The surface this binder covers is a helix and the strands and loops beside it, a mix of nonpolar and charged side chains. It belongs to NADH dehydrogenase [ubiquinone] 1 alpha subcomplex assembly factor 3 from Hyphomicrobiales.

Target sequence: MADPASAPFLPRQVPIEGYSERFFHFAGMSHAGSILALPSGIRPWSVETFAQLTTSALAPILAEAKALDLLFIGTGRDPAHLPDLQKQALRAAGLRFELMPTPSATATYNVLLGEGRRVAAALIAY

The starting binder, a 94-residue minibinder that meets the target mainly through four strands and a loop: MLREVLRRAYRRLREASGSSSQAMRFRLPNGTTVYVILNKMRRSDGGFSLEVGLIAFDASSTPLPSEFLEFDADDFDAFLRAVREVIDRIERLQ

Predicted starting complex, target first:
């Protein structure tokens, strides 16, 4: 059962129609800041910079790993490399992932979601 | 042919005023589905980069290893090399 204090903006995934100037646009809404688009819904994410992407920040994603085949991590403006500890946490959950700049991750998520694939996006706003 | 399709895709991406993406889907005889994804992005230095990605799922919808290659948007030869590498990867999956 979802925590009411952490309820998602939406109870399901939808395409993220746009991203500009730190705002994500989806389902007629706009949100400033990082978001998670998980099978349980789209919700705010506390990670504001890639350096803040710790193993504890991955917890909401790992909790839904069994509902997912592929995770896209939007690293912000520039590409980045995931440290070994975070890689190990994702691998231990059996979750494959790809890192790319946030605009690329958003576009790729939309394509595969529209194809009916079990994908999620963890998108750092910049 | 595929080369001509990619040349048109490159032209479209070069001409786009902002971020843009295109995708091509291929269904292989063994049931694998391959997505070739082309993204245009603005870099932090003000220039543009192009990204060519290969994302594939086998017949059981299990993801296969992916490849994403980034290159300068003004370098058509680099674009062709990146796309050729992705195409070679697709052929090896058959």
């Amino acid at each position: 059962m979802a925590d009411p204090a952490s309820a998602p903006f939406l109870p399901r995934q939808v395409p993220i129609e746009g991203y500009s100037e730190r705002f994500f646009h989806f389902a007629g809404m706009s949100h400033a800041g990082s978001i998670l688009a998980l099978p349980s819904g789209i919700r705010p994410w506390s990670v504001e910079t890639f350096a803040q992407l710790t193993t504890s920040a991955l917890a909401p994603i790992l909790a839904e790993a069994k509902a997912l085949d592929l995770l896209f991590i939007g690293t912000g403006r520039d590409p980045a490399h995931l440290p070994d500890l975070q890689k190990q946490a994702l691998r231990a959950a059996g979750l494959r992932f790809e890192l790319m700049p946030t605009p690329s991750a958003t576009a790729t998520y939309n394509v595969l979601l529209g194809e009916g694939r079990r994908v999620a996006a963890a998108l750092i706003a910049y | 042919m595929l080369r001509e399709v990619l040349r048109r895709a490159y032209r479209r991406l070069r001409e786009a005023s902002g971020s843009s993406s295109q995708a091509m889907r291929f269904r292989l005889p063994n049931g694998t589905t391959v997505y070739v994804i082309l993204n245009k992005m603005r870099r932090s230095d003000g220039g543009f980069s192009l990204e060519v990605g290969l994302i594939a799922f086998d017949a059981s919808s299990t993801p296969l290893p992916s490849e994403f290659l980034e290159f300068d948007a003004d370098d058509f030869d680099a674009f062709l090399r990146a796309v050729r590498e992705v195409i070679d990867r697709i052929e090896r999956l058959q």

All structures and outcomes here are computed, and none has been confirmed by experiment. Each step makes two changes to the parent, the best design so far, so neither can be judged alone.

Q: Are Phe57Ile and Leu64Ile likely to hurt the interaction? Binder Phe57, on strand 3, rests on target Leu112 and Arg117, while Leu64, in the loop, grazes target Arg96.

A: Yes, they likely hurt it. Both isoleucines keep those partners, and binder Asp58 gains a salt bridge to Arg117, but binder Ser61 loses its hydrogen bond there. A branched side chain may fill the space less well than a flat ring.

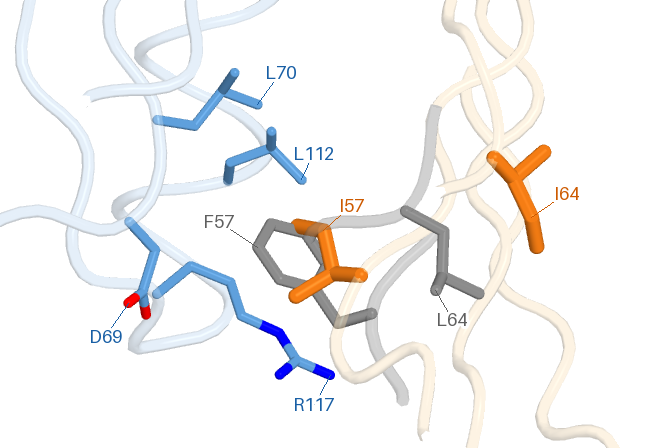
Phe57Ile and Leu64Ile near target Leu112 and Arg117, with old side chains gray, new ones orange and target residues blue. These views use one predicted model apiece and draw its polar contacts as dashes; the discussion ignores those that don't recur across predictions.

Q: Do Phe57Asp and Ser66Ala raise, lower or preserve binding? They replace that same ring and a strand 4 serine that hydrogen-bonds to target Glu98.

A: They lower predicted binding sharply, and the binder cannot be placed reliably. A charge against Leu112 and a missing hydroxyl are both plausible costs.

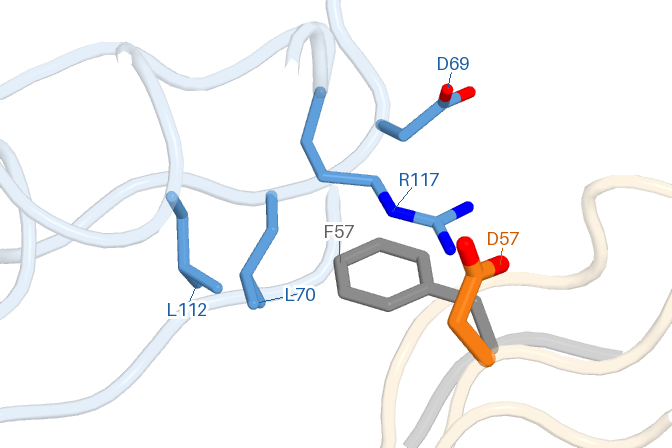
Phe57Asp, laid onto the parent's pose, near target Leu112 and Arg117.

Q: Do Pro63Lys and Leu64Asp hurt binding? In the binder's loop, Pro63 sits against target Asp69 and Arg96, which Leu64 only brushes.

A: No, predicted binding is essentially unchanged, and the parent stays. Lys63 finds no lasting partner, while Asp64 makes a salt bridge and a backbone hydrogen bond with Arg96. Gains and losses may cancel.

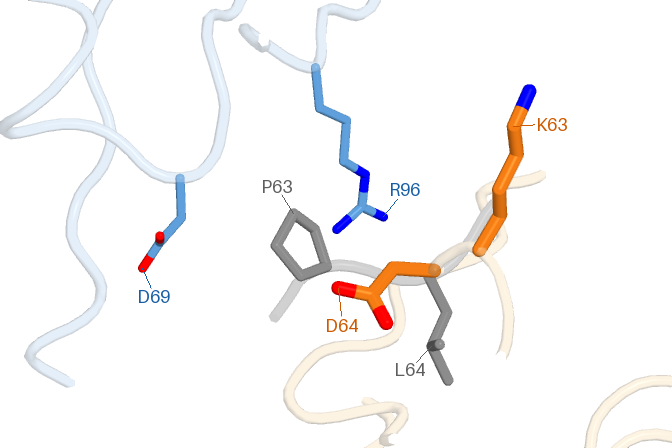
Pro63Lys and Leu64Asp beside target Asp69 and Arg96.

Q: Is the Ile37Ala, Phe68Leu variant stronger or weaker than the parent? Ile37, on strand 2, touches target Thr108, and Phe68, on strand 4, lies over target Glu98 and Met100.

A: Weaker, by prediction. Neither smaller side chain keeps a steady contact, suggesting that these positions need bulk to reach the target.

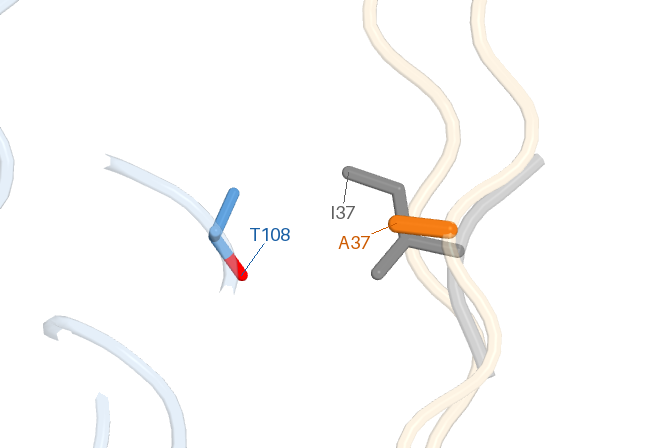
Ile37Ala next to target Thr108.

Q: Do Tyr35Phe and Glu70Pro improve affinity? Tyr35, on strand 2, leans on target Leu112 and hydrogen-bonds to target Glu115 and Arg117. Binder Glu70, on strand 4, skims target Pro79.

A: No, predicted affinity drops. Phe35 touches all three partners but has no hydroxyl for hydrogen bonding. Pro70 makes no lasting contact and may also distort its strand.

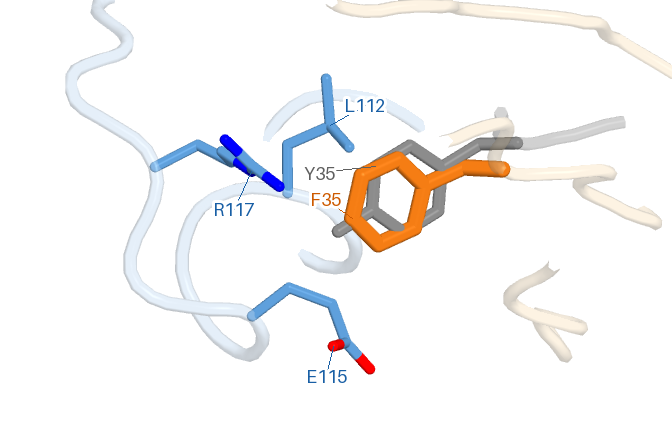
Tyr35Phe among target Leu112, Glu115 and Arg117.

Q: What would you anticipate from Arg25Gly with Phe57Leu? Arg25, on strand 1, forms a salt bridge with target Glu115, and Phe57 covers target Leu112 and Arg117.

A: A steep predicted decline, with the binder shifting position. The salt bridge is gone, Leu57 reaches only Arg117, and binder Ile55 slips off target Phe72 and Leu112. Two anchors seem to have loosened together.

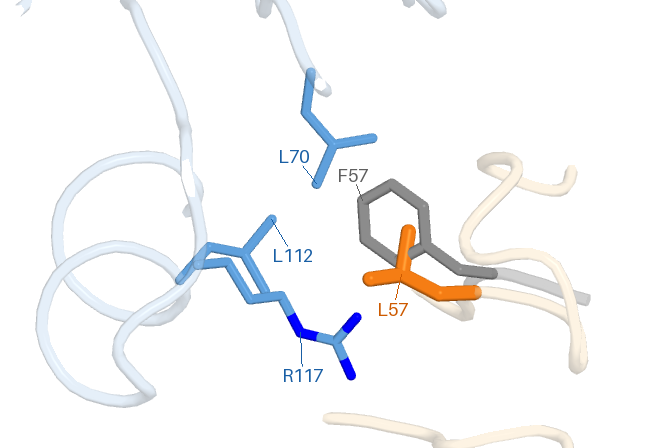
Phe57Leu near target Leu70, Leu112 and Arg117, with the old binder laid onto the new pose.

Q: Are Asn39Leu and Pro63Phe likely to hurt the interaction? Asn39, on strand 2, touches target Ser104, and Pro63 meets target Asp69 and Arg96.

A: Yes, they likely hurt it badly. Leu39 adds target Ala107, and Phe63 spreads over target Leu70, Arg96 and Glu98. The longer reach does not explain the loss, though crowding or a less rigid loop could.

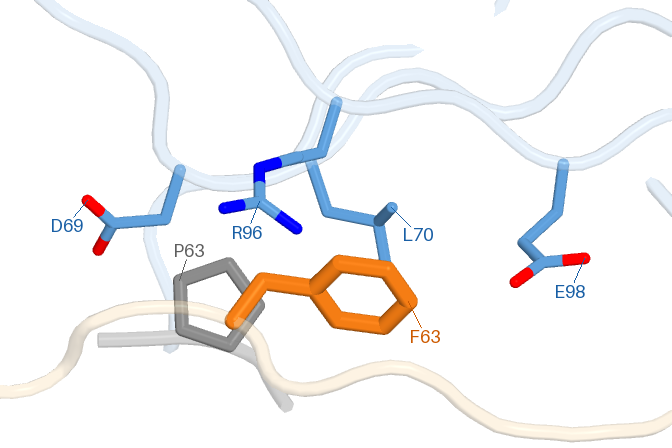
Pro63Phe among target Asp69, Leu70, Arg96 and Glu98.

Q: Do Arg25Lys and Phe57Val raise, lower or preserve binding? In the parent, Arg25 pairs with target Glu115 and Phe57 spans target Leu112 and Arg117.

A: They lower predicted binding. Lys25 keeps the salt bridge, but Val57 no longer reaches Leu112, making the missing ring the likelier cause.

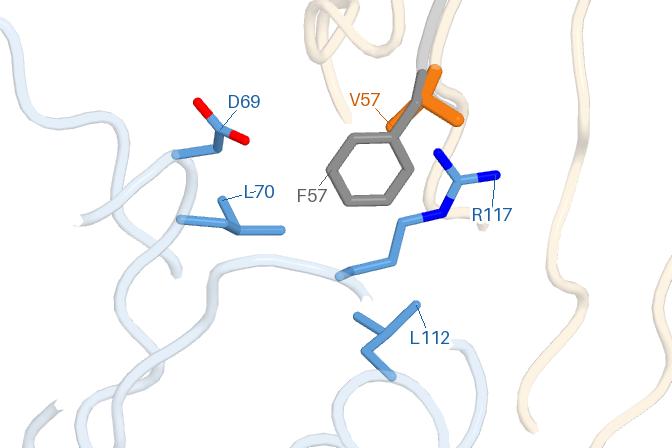
Phe57Val near target Leu112 and Arg117.

Q: Do Asn39Val and Arg42Leu hurt binding? Both are on strand 2, where Asn39 touches target Ser104 and Arg42 has no steady partner.

A: No, they are predicted to help, and this variant becomes the parent. Val39 stays on Ser104, Leu42 makes no lasting contact, and binder Met41 gains target Pro103. Valine favors strands, so it may steady this stretch.

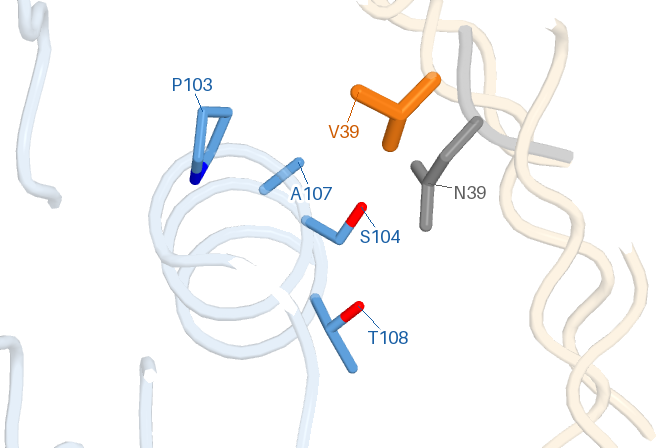
Asn39Val beside target Pro103, Ser104, Ala107 and Thr108.

Q: Is the Tyr35His, Val39Thr variant stronger or weaker than the parent? Tyr35 touches target Leu112 and hydrogen-bonds to target Glu115 and Arg117, while Val39 rests on target Ser104.

A: Weaker, as modelled. His35 retains Leu112 and Glu115 but makes neither hydrogen bond, probably because it is too short. Thr39 still touches Ser104.

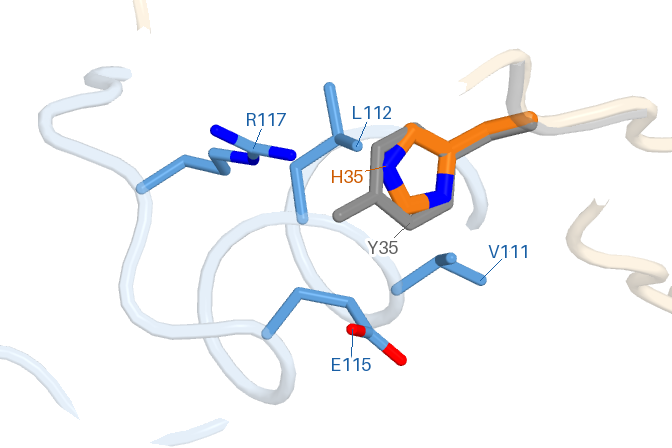
Tyr35His near target Val111, Leu112, Glu115 and Arg117.

Q: Do Ser61Lys and Ser66Asn improve affinity? Ser61, in the loop, hydrogen-bonds to target Arg117, and Ser66 does the same with target Glu98.

A: No, predicted affinity drops a long way. Asn66 keeps its hydrogen bond, but Lys61 only grazes target Asp69 and Arg117. Lysine may be repelled by the arginine, and asparagine may be too bulky.

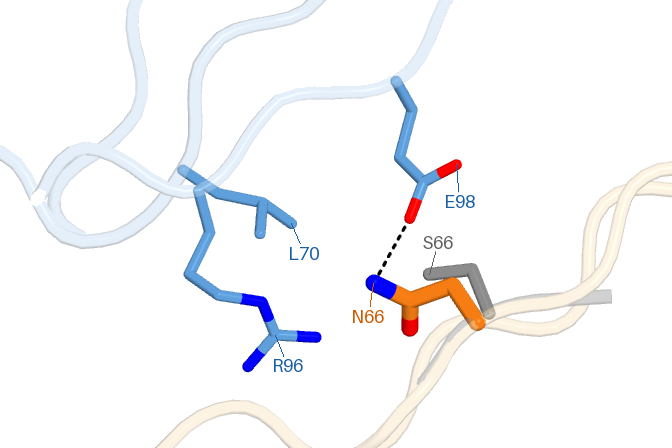
Ser66Asn beside target Leu70, Arg96 and Glu98.

Q: What would you anticipate from Phe57His with Pro63Glu? Phe57 lies on target Leu112 and Arg117. Pro63 touches target Asp69 and, in this parent, has a backbone hydrogen bond to target Arg96.

A: A large predicted decline, with no trustworthy placement of the binder. A polar ring may suit Leu112 poorly, and glutamate could repel Asp69.

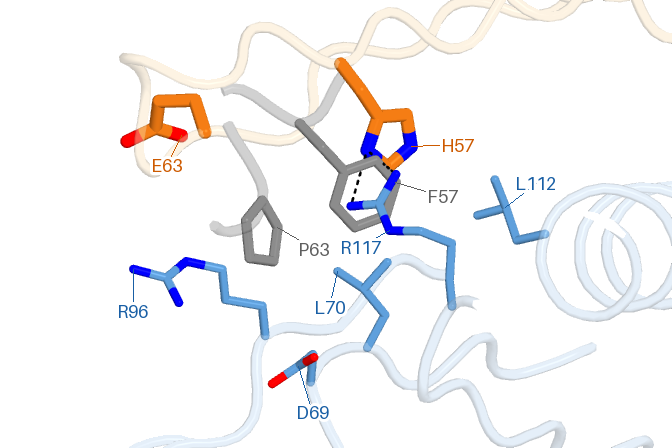
Phe57His and Pro63Glu with target Asp69, Arg96, Leu112 and Arg117.

Q: Are Val39Ala and Leu64Met likely to hurt the interaction? Val39 sits on target Ser104, and Leu64 lightly touches target Arg96.

A: Yes, they likely hurt it a great deal. Both new residues keep the same partners, so the contacts offer no explanation. Alanine may support the strand less well than valine.

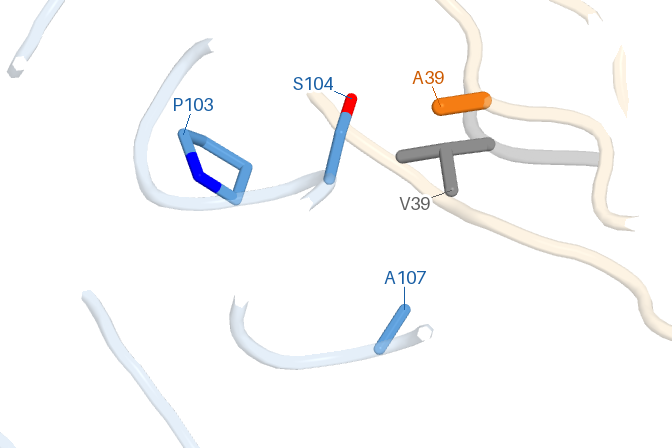
Val39Ala near target Pro103, Ser104 and Ala107.

Q: Do Met41Ile and Pro65Gln raise, lower or preserve binding? Met41, on strand 2, bridges target Pro101 and Pro103, while Pro65, in the loop, brushes target Arg96.

A: They lower predicted binding. Ile41 keeps only Pro103, and Gln65 still just brushes Arg96. Spanning both prolines may take methionine's length and flexibility.

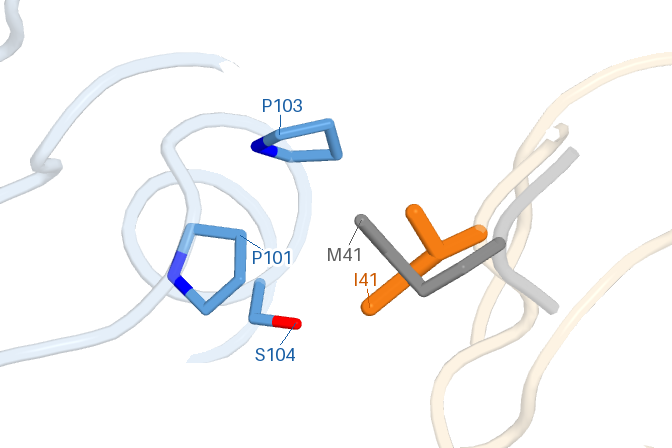
Met41Ile beside target Pro101, Pro103 and Ser104.

Q: Do Arg25Glu and Glu51Lys hurt binding? Arg25 pairs with target Glu115. Glu51, on strand 3, touches target Pro101 and hydrogen-bonds to target Ser104.

A: Yes, they hurt predicted binding severely, leaving the binder's position uncertain. Glu25 would face a like charge, and Lys51 cannot accept a hydrogen bond with its side chain.

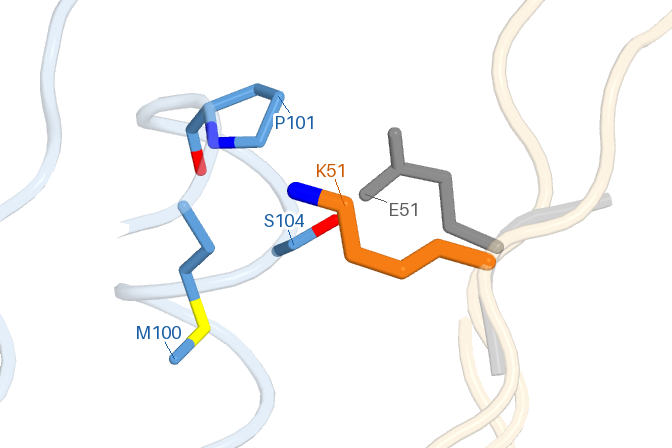
Glu51Lys, laid onto the parent's pose, near target Met100, Pro101 and Ser104.

Q: Is the Glu51Asp, Ser61Asp variant stronger or weaker than the parent? Glu51 contacts target Pro101 and hydrogen-bonds to target Ser104, while Ser61 hydrogen-bonds to target Arg117.

A: Stronger, by prediction, and it becomes the parent. Asp51 keeps the bond to Ser104, and Asp61 forms a salt bridge with Arg117. Binder Phe68 takes over the Pro101 contact, and binder Ile37 gains target Ala107. Charge pairing and a snugger fit may both contribute.

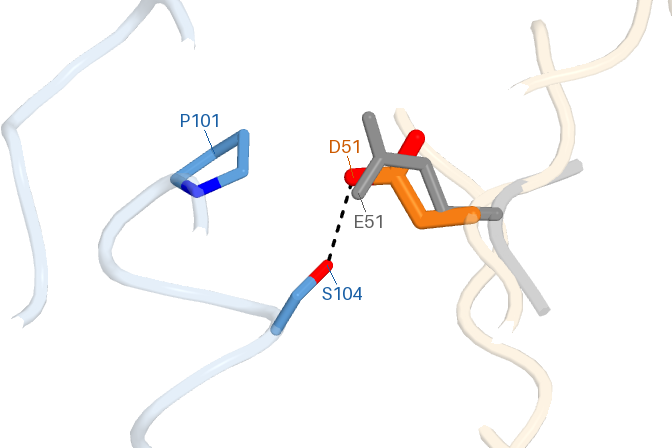
Glu51Asp beside target Pro101 and Ser104.

Q: Do Pro63Val and Ser66Lys improve affinity? Pro63 rests against target Asp69 and Arg96, and Ser66 hydrogen-bonds to target Glu98.

A: No, predicted affinity falls steeply. Val63 holds Arg96 but leaves Asp69. Lys66 lies across Glu98 and target Met100 with no hydrogen bond or salt bridge, so an opposite charge seems no substitute for serine's fit.

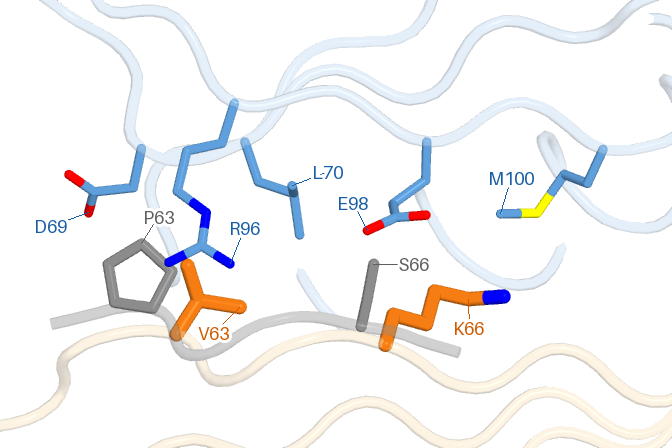
Pro63Val and Ser66Lys among target Asp69, Arg96, Glu98 and Met100.

The best design overall carries Asn39Val, Arg42Leu, Glu51Asp and Ser61Asp. It is predicted to bind far better than the start, with a confidently modelled interface.

Final sequence: MLREVLRRAYRRLREASGSSSQAMRFRLPNGTTVYVILVKMLRSDGGFSLDVGLIAFDASDTPLPSEFLEFDADDFDAFLRAVREVIDRIERLQ

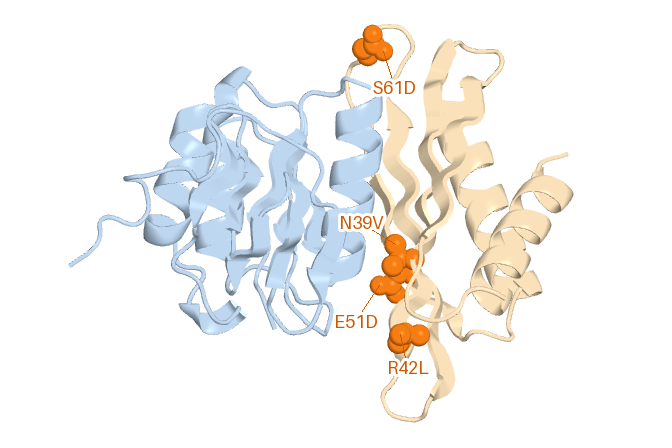
The final complex, with the target pale blue, the binder pale orange and side chains that differ from the start as orange spheres.

So what does this target want? Along its helix, the predictions favor nonpolar cover: binder Ile37 on target Ala107, Thr108 and Val111, and binder Ile55 and Phe57 on target Leu112. Around target Glu115 and Arg117, they favor polar partners: a positive side chain at binder position 25, tyrosine with its hydroxyl at 35, and aspartate at 61.

Near target Ser104, they favor a compact valine at binder position 39 and a short acid at 51, with binder Met41 and Phe68 covering target Met100, Pro101 and Pro103. Binder Ser66 suits target Glu98, and Pro63 is the safest choice beside target Arg96, although one variant does without it at no predicted net cost.

With the caution that every change comes paired, the predictions argue against replacing the binder's Phe57, Tyr35 or Ser66, shrinking its Ile37, Val39 or Phe68, and placing like charges opposite target Glu115 or Arg117.